A tryptophan on a helix of the target is the most distinctive residue of this site, with a broad indole ring that can both pack against carbon and donate a hydrogen bond. The target is a peptidoglycan binding-like domain-containing protein from Streptomyces, and the binder is a helical minibinder of 94 residues. All structures and outcomes here express how a computational model sees the interface, and none is a laboratory measurement.

Target sequence: MDPDGAGTLREGATGPEVTELQQRLLRIPDVYRDGATSGSYDPTLTAAVARFQLWYGIRGDETGVYGNDTRAALESRTAPVSG

Starting binder: SNGADRKLSEEERQDIIAKINEALMAATADHNGNPELKKKRSALMDELEEKVKEGAKLAAQIRIAKKAIAVLKEHGLDPSEMKEVLAELEKMAA

The target's Trp55 shares its helix with Arg51, Leu54 and Tyr56, while loops supply Pro29, Asp30, Arg33, Gly57 and Arg59. The binder faces these with its first two helices. Each design is compared with the baseline, the best design up to that point.

## Design 1: position 14

The swap is lysine in place of Gln14, a residue on the binder's first helix that only grazes the target's Arg59. The design ranks about the same, and the baseline stays. Lys14 packs against Arg59, but the binder's Glu49 loses its salt bridge to the target's Arg51, so gain and loss may cancel.

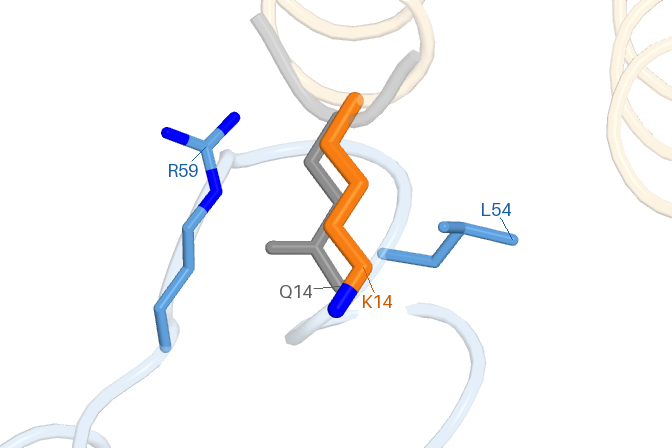
Lysine in place of Gln14 near Leu54 and Arg59, with the old side chain gray, the new one orange and target residues blue. Dashes in these pictures mark polar contacts in a single prediction; the text follows the consensus of the predictions, so the two can differ.

## Design 2: positions 15, 17 and 18

The first helix receives glutamine in place of Asp15, tyrosine in place of Ile17 and asparagine in place of Ala18. Asp15 forms a salt bridge with the target's Arg59, Ile17 packs against Leu54 and Trp55, and Ala18 brushes Trp55, Tyr56 and Gly57.

The calculation strongly disfavors this design, and it is dropped. The model cannot place it reliably on the target. A lost charge pair and crowding from larger side chains are both plausible causes.

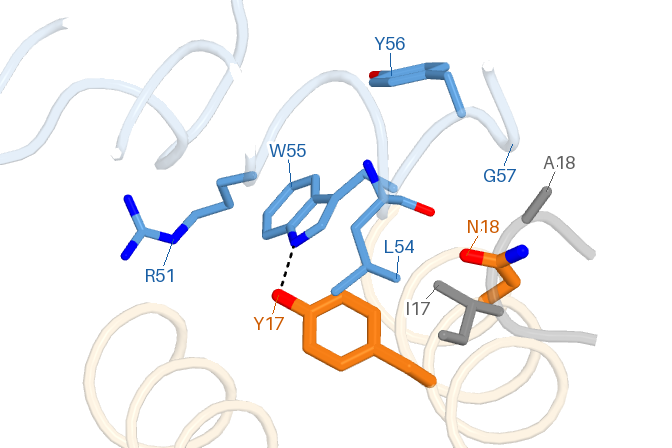
Tyrosine in place of Ile17 and asparagine in place of Ala18, with the target's Arg51, Leu54, Trp55, Tyr56 and Gly57.

## Design 3: positions 5, 14 and 42

This design has asparagine in place of Asp5, lysine in place of Gln14 and methionine in place of Ser42. Asp5 lies in a loop without steady target contact, Gln14 grazes the target's Arg59, and Ser42, on the second helix, hydrogen-bonds to Arg33.

The combination is predicted to strengthen binding and becomes the baseline. Met42 packs against the target's Asp30 and Arg33, Lys14 lightly touches Leu54 and Arg59, and Asn5 makes no steady contact. Methionine can lie along the carbon portions of charged side chains, which may help, although no design tests it alone.

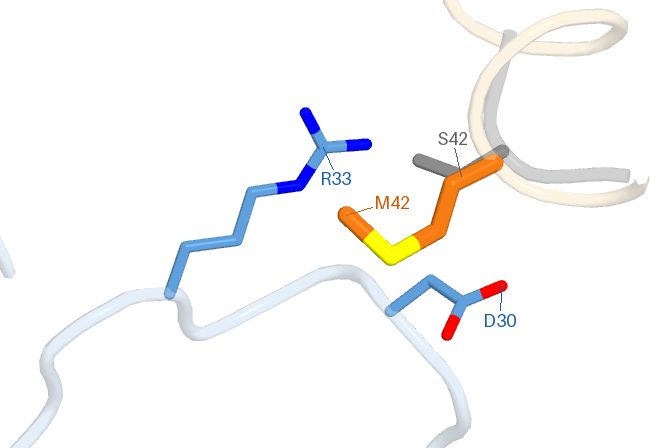
Methionine in place of Ser42, beside the target's Asp30 and Arg33.

## Design 4: position 17

Next comes leucine in place of Ile17, which in this baseline packs against the target's Leu54. The design ranks better, and Leu17 is carried forward.

Leu17 reaches both Leu54 and Trp55. The binder's Lys14 also settles against Leu54, and its Met25 against Trp55. Leucine is an isomer of isoleucine that branches farther from the backbone, so the gain probably comes from a shape that seats the helix more closely.

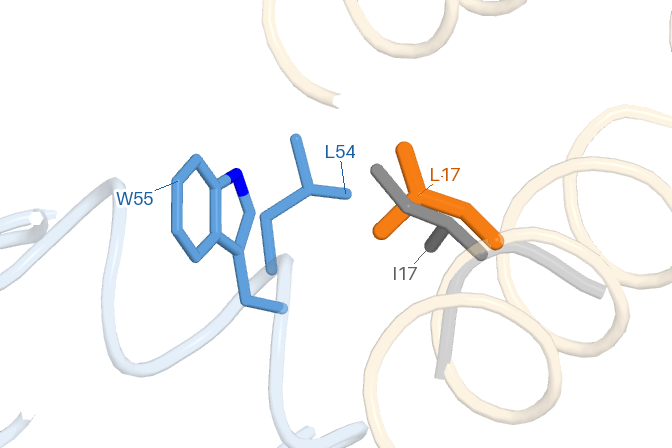
Leucine in place of Ile17, beside the target's Leu54 and Trp55.

## Design 5: position 14

The swap is tryptophan in place of Lys14, which now packs against the target's Leu54 and Arg59. By the model, this design is less likely to bind, so lysine stays.

Trp14 keeps the contact with Leu54 but not Arg59. The binder's Met25 also leaves Trp55, and Glu49 loses its salt bridge to Arg51. A bulky, rigid ring may shift the binder where a slender glutamine or lysine fits.

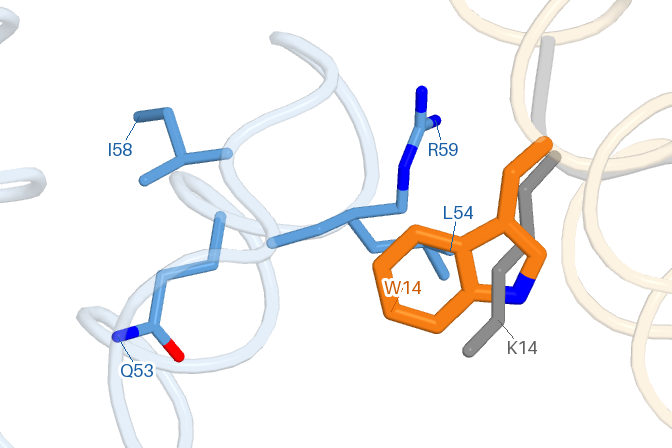
Tryptophan in place of Lys14, with the target's Gln53, Leu54, Ile58 and Arg59.

## Design 6: positions 17, 46 and 49

Here we have methionine in place of Leu17, asparagine in place of Asp46 and aspartate in place of Glu49. Leu17 packs against the target's Leu54 and Trp55, and Asp46 pairs with Arg33. Glu49 forms a salt bridge with Arg51, packs against Leu54 and hydrogen-bonds to Trp55.

The design ranks far worse and is set aside. Met17 keeps leucine's partners, but Asn46 only hydrogen-bonds to Arg33, and Asp49 holds Trp55 without reaching Arg51 or Leu54. The binder also loses Met25's contact with Trp55, Arg41's with Asp30 and Met42's with Arg33. Neutralizing one acid and shortening another may loosen the second helix, though the blame cannot be divided.

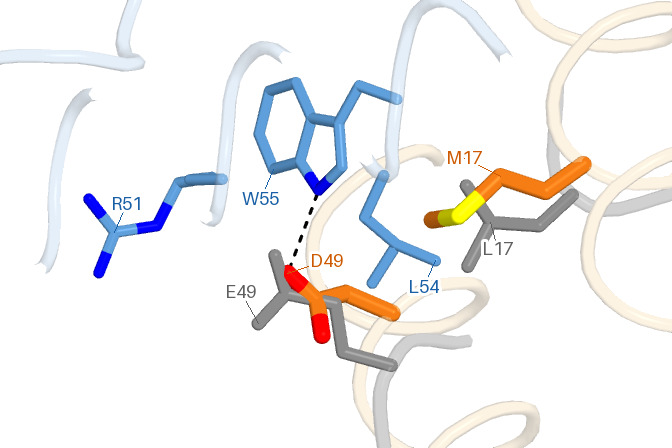
Aspartate in place of Glu49 and methionine in place of Leu17, with the target's Arg51, Leu54 and Trp55.

## Design 7: position 21

Consider phenylalanine in place of Asn21, a first-helix residue that packs against the target's Trp55 and hydrogen-bonds to its backbone. The swap is predicted to weaken binding greatly and is not kept.

Phe21 packs against Trp55 and Tyr56, but its ring cannot make the backbone hydrogen bond, and the binder's Met25 loses Trp55. Aromatic packing apparently does not repay the loss of a small, well-placed amide.

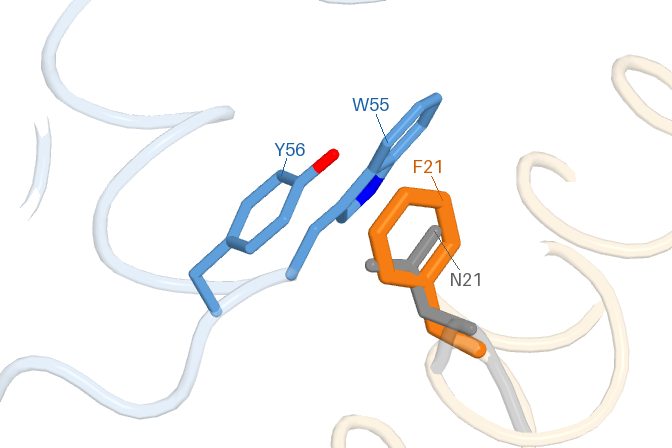
Phenylalanine in place of Asn21, beside the target's Trp55 and Tyr56.

## Design 8: positions 14, 38 and 49

The swaps are phenylalanine in place of Lys14, serine in place of Lys38 and aspartate in place of Glu49. Lys14 lies against the target's Leu54 and Arg59, Lys38 on the second helix pairs with Asp30, and Glu49 engages Arg51, Leu54 and Trp55.

By the model, binding is much less likely, and the baseline stands. Phe14 retains lysine's partners, Ser38 scarcely reaches Asp30, and Asp49 keeps Leu54 and Trp55 but misses Arg51. The lost salt bridges are a reasonable explanation, although the ring at 14 may contribute.

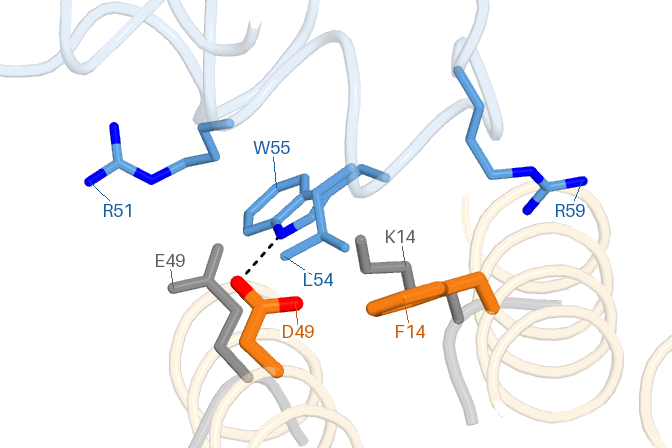
Aspartate in place of Glu49 and phenylalanine in place of Lys14, with the target's Arg51, Leu54, Trp55 and Arg59.

## Design 9: positions 11 and 61

This design puts aspartate in place of Glu11 and phenylalanine in place of Gln61. Glu11, on the first helix, only skims the target's Arg59 in this baseline, while Gln61, on the third, has no steady target contact.

The calculation favors the pair, and both swaps enter the baseline. Asp11 forms a salt bridge with Arg59, perhaps because the shorter side chain holds its charge in a better position. Phe61 stays off the interface, but an indirect effect through the binder's fold remains possible.

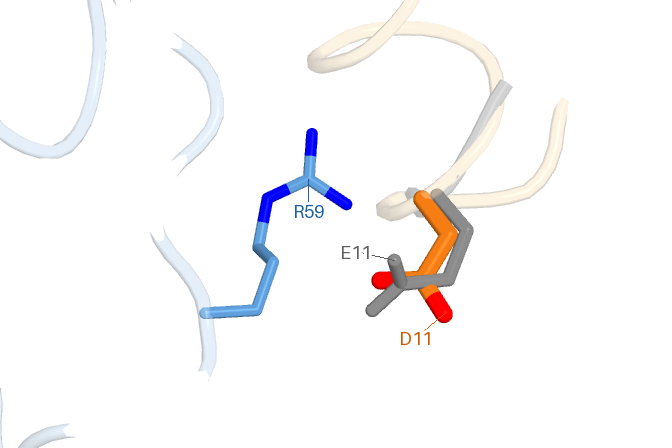
Aspartate in place of Glu11, beside the target's Arg59.

## Design 10: positions 29 and 92

Now the binder takes lysine in place of Ala29, in a loop, and glutamate in place of Met92, on the fourth helix. Neither old residue touches the target steadily. Predicted binding is essentially unchanged, and the swaps are not kept. The new side chains also make no steady contact, which probably explains their small effect.

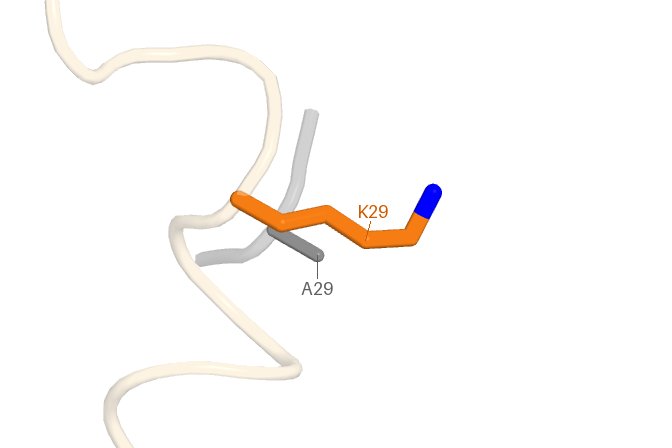
Lysine in place of Ala29, with no target residue near enough to draw.

## Design 11: positions 18 and 41

The swaps are glutamate in place of Ala18 and methionine in place of Arg41. Ala18 lightly touches the target's Leu54, Trp55 and Gly57, and Arg41, on the second helix, forms a salt bridge with Asp30.

The design ranks much worse and is discarded. No dependable binding arrangement emerges. Methionine cannot pair with an acid, and glutamate may be too large for alanine's space, so either could be responsible.

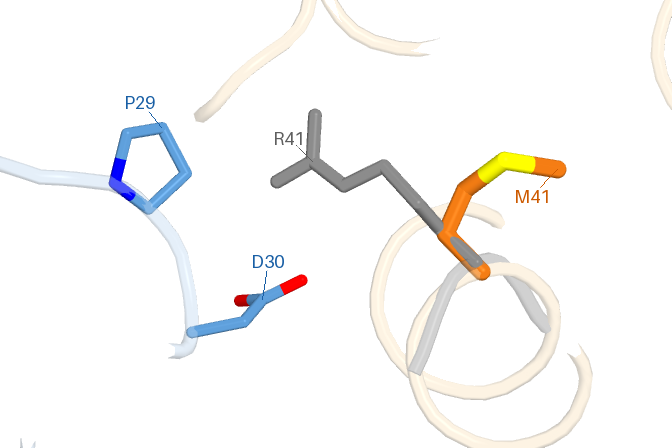
Methionine in place of Arg41, laid onto the baseline's pose near the target's Pro29 and Asp30.

## Design 12: positions 11, 17 and 45

Here the binder has glutamate in place of Asp11, aspartate in place of Leu17 and arginine in place of Met45. Asp11 pairs with the target's Arg59, Leu17 covers Leu54 and Trp55, and Met45 packs against Trp55 from the second helix.

These swaps are predicted to weaken binding sharply, and none is retained. The model leaves the binder's position uncertain. Earlier baselines tolerate Glu11, so suspicion falls on the charges brought against a hydrophobic patch, where shedding water is costly.

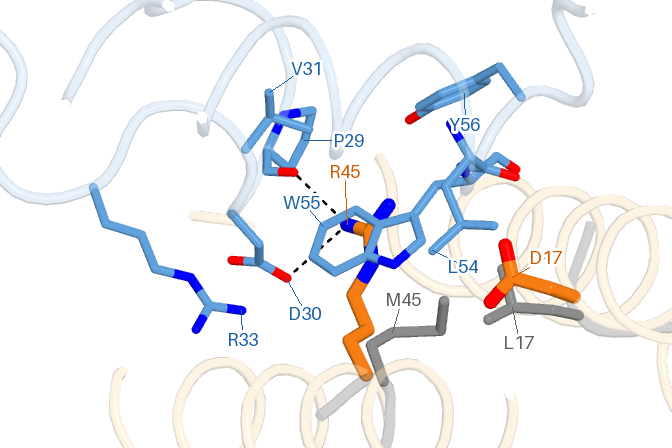
Arginine in place of Met45 and aspartate in place of Leu17, with target residues including Arg33, Leu54 and Trp55.

## Design 13: position 21

This time it is tyrosine in place of Asn21, the residue that packs against the target's Trp55 and bonds to its backbone. The calculation disfavors the swap, so asparagine remains.

Tyr21 packs against Trp55 and Tyr56 and hydrogen-bonds to Tyr56. As with phenylalanine, the backbone bond and the binder's Met25 contact with Trp55 disappear. The new hydrogen bond may explain why the setback is milder than phenylalanine's.

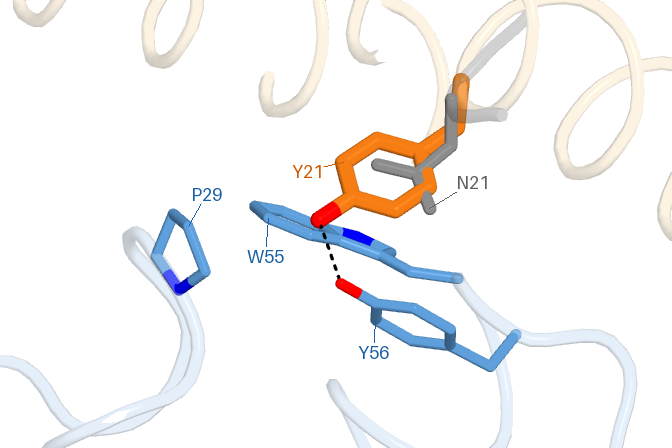
Tyrosine in place of Asn21, with the target's Pro29, Trp55 and Tyr56.

## Design 14: position 17

The single swap is tyrosine in place of Leu17, which rests against the target's Leu54 and Trp55. The design is far less likely to bind, by the model, and leucine stays.

The prediction settles on no trustworthy complex. A long ring with a polar tip probably does not fit where leucine and isoleucine do. This swap alone might therefore account for the result of design 2.

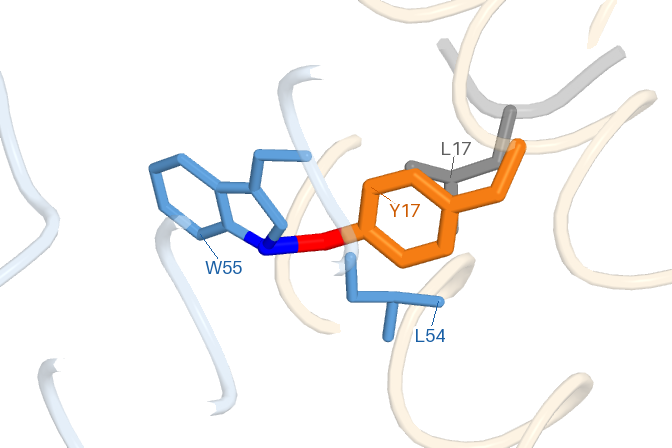
Tyrosine in place of Leu17, beside the target's Leu54 and Trp55.

## Design 15: position 41

Take isoleucine in place of Arg41, a salt-bridge partner of the target's Asp30. The calculation heavily disfavors it, and the baseline is unchanged.

The model cannot dock this binder with any certainty. Isoleucine has neither arginine's reach nor its charge. Together with design 11, this suggests that the pairing with Asp30 matters even with the binder's Lys38 still present.

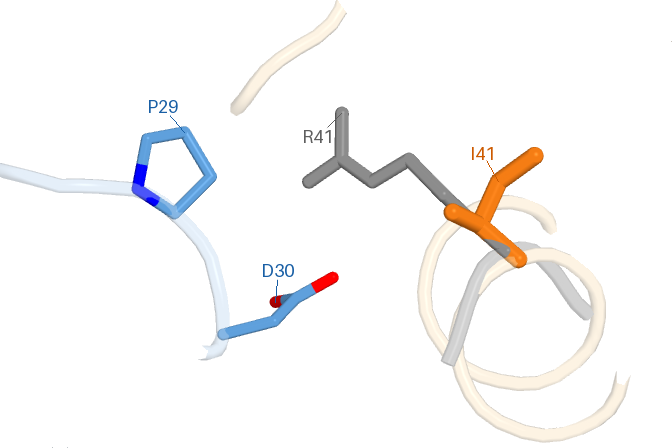
Isoleucine in place of Arg41, laid onto the baseline's pose near the target's Pro29 and Asp30.

## Design 16: positions 38, 45 and 49

The second helix receives arginine in place of Lys38, isoleucine in place of Met45 and lysine in place of Glu49. Lys38 pairs with the target's Asp30, Met45 packs against Trp55, and Glu49 pairs with Arg51 while touching Leu54 and hydrogen-bonding to Trp55.

The design ranks far below the baseline and is dropped. It yields no reliable placement. A positive charge facing Arg51 is the most obvious suspect, but the other swaps may share responsibility.

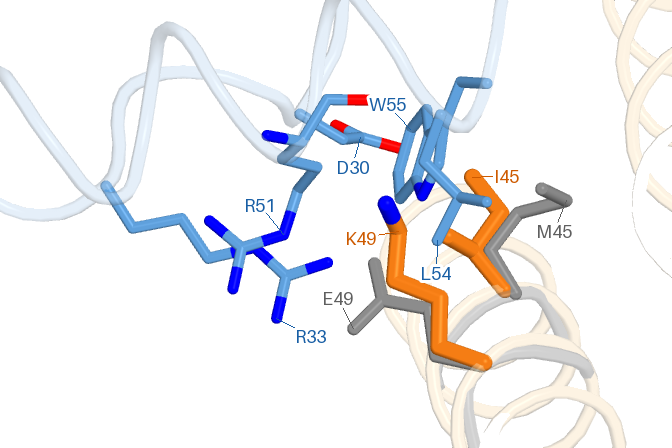
Lysine in place of Glu49 and isoleucine in place of Met45, laid onto the baseline's pose with the target's Asp30, Arg33, Arg51, Leu54 and Trp55.

## The resulting binder

Design 9 is the best overall. It ranks far better than the start, has a confidently predicted interface, and carries Asn5, Asp11, Lys14, Leu17, Met42 and Phe61.

Final binder: SNGANRKLSEDERKDILAKINEALMAATADHNGNPELKKKRMALMDELEEKVKEGAKLAAFIRIAKKAIAVLKEHGLDPSEMKEVLAELEKMAA

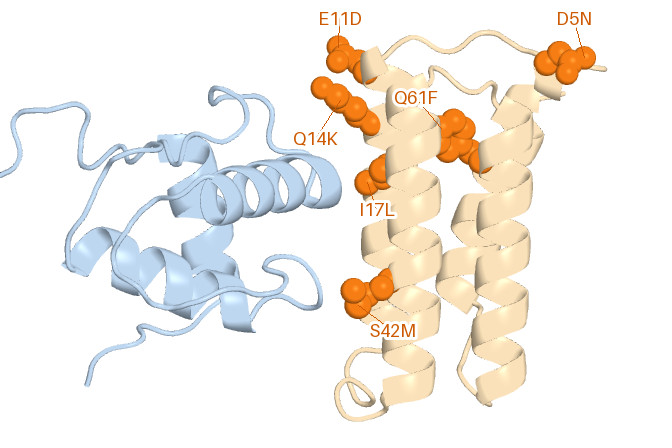
The whole final complex, with the target pale blue, the binder pale orange and side chains that differ from the start as orange spheres.

## What this target wants

The predictions favor a close, largely aliphatic cover for the target's Leu54 and Trp55, supplied by the binder's Leu17, Met25 and Met45. Leucine is the preferred residue at 17, and Asn21 adds a hydrogen bond to the backbone of Trp55. Slender chains suit the margins, where the binder's Lys14 lies against Leu54 and Arg59, and its Met42 against Asp30 and Arg33.

Around this center, the predictions favor complementary charges. The binder's Asp11 and Asp15 meet Arg59, Asp46 meets Arg33, Glu49 reaches Arg51, and Lys38 and Arg41 meet Asp30. Arg41 has the most direct support, since the other charges are removed only in combinations.

The clearest things to avoid are aromatic rings at 14, 17 and 21 and a hydrophobic residue at 41. On evidence from combined swaps alone, the predictions also disfavor charges at 17 or 45, larger residues at 18, and a shortened or reversed charge at 49.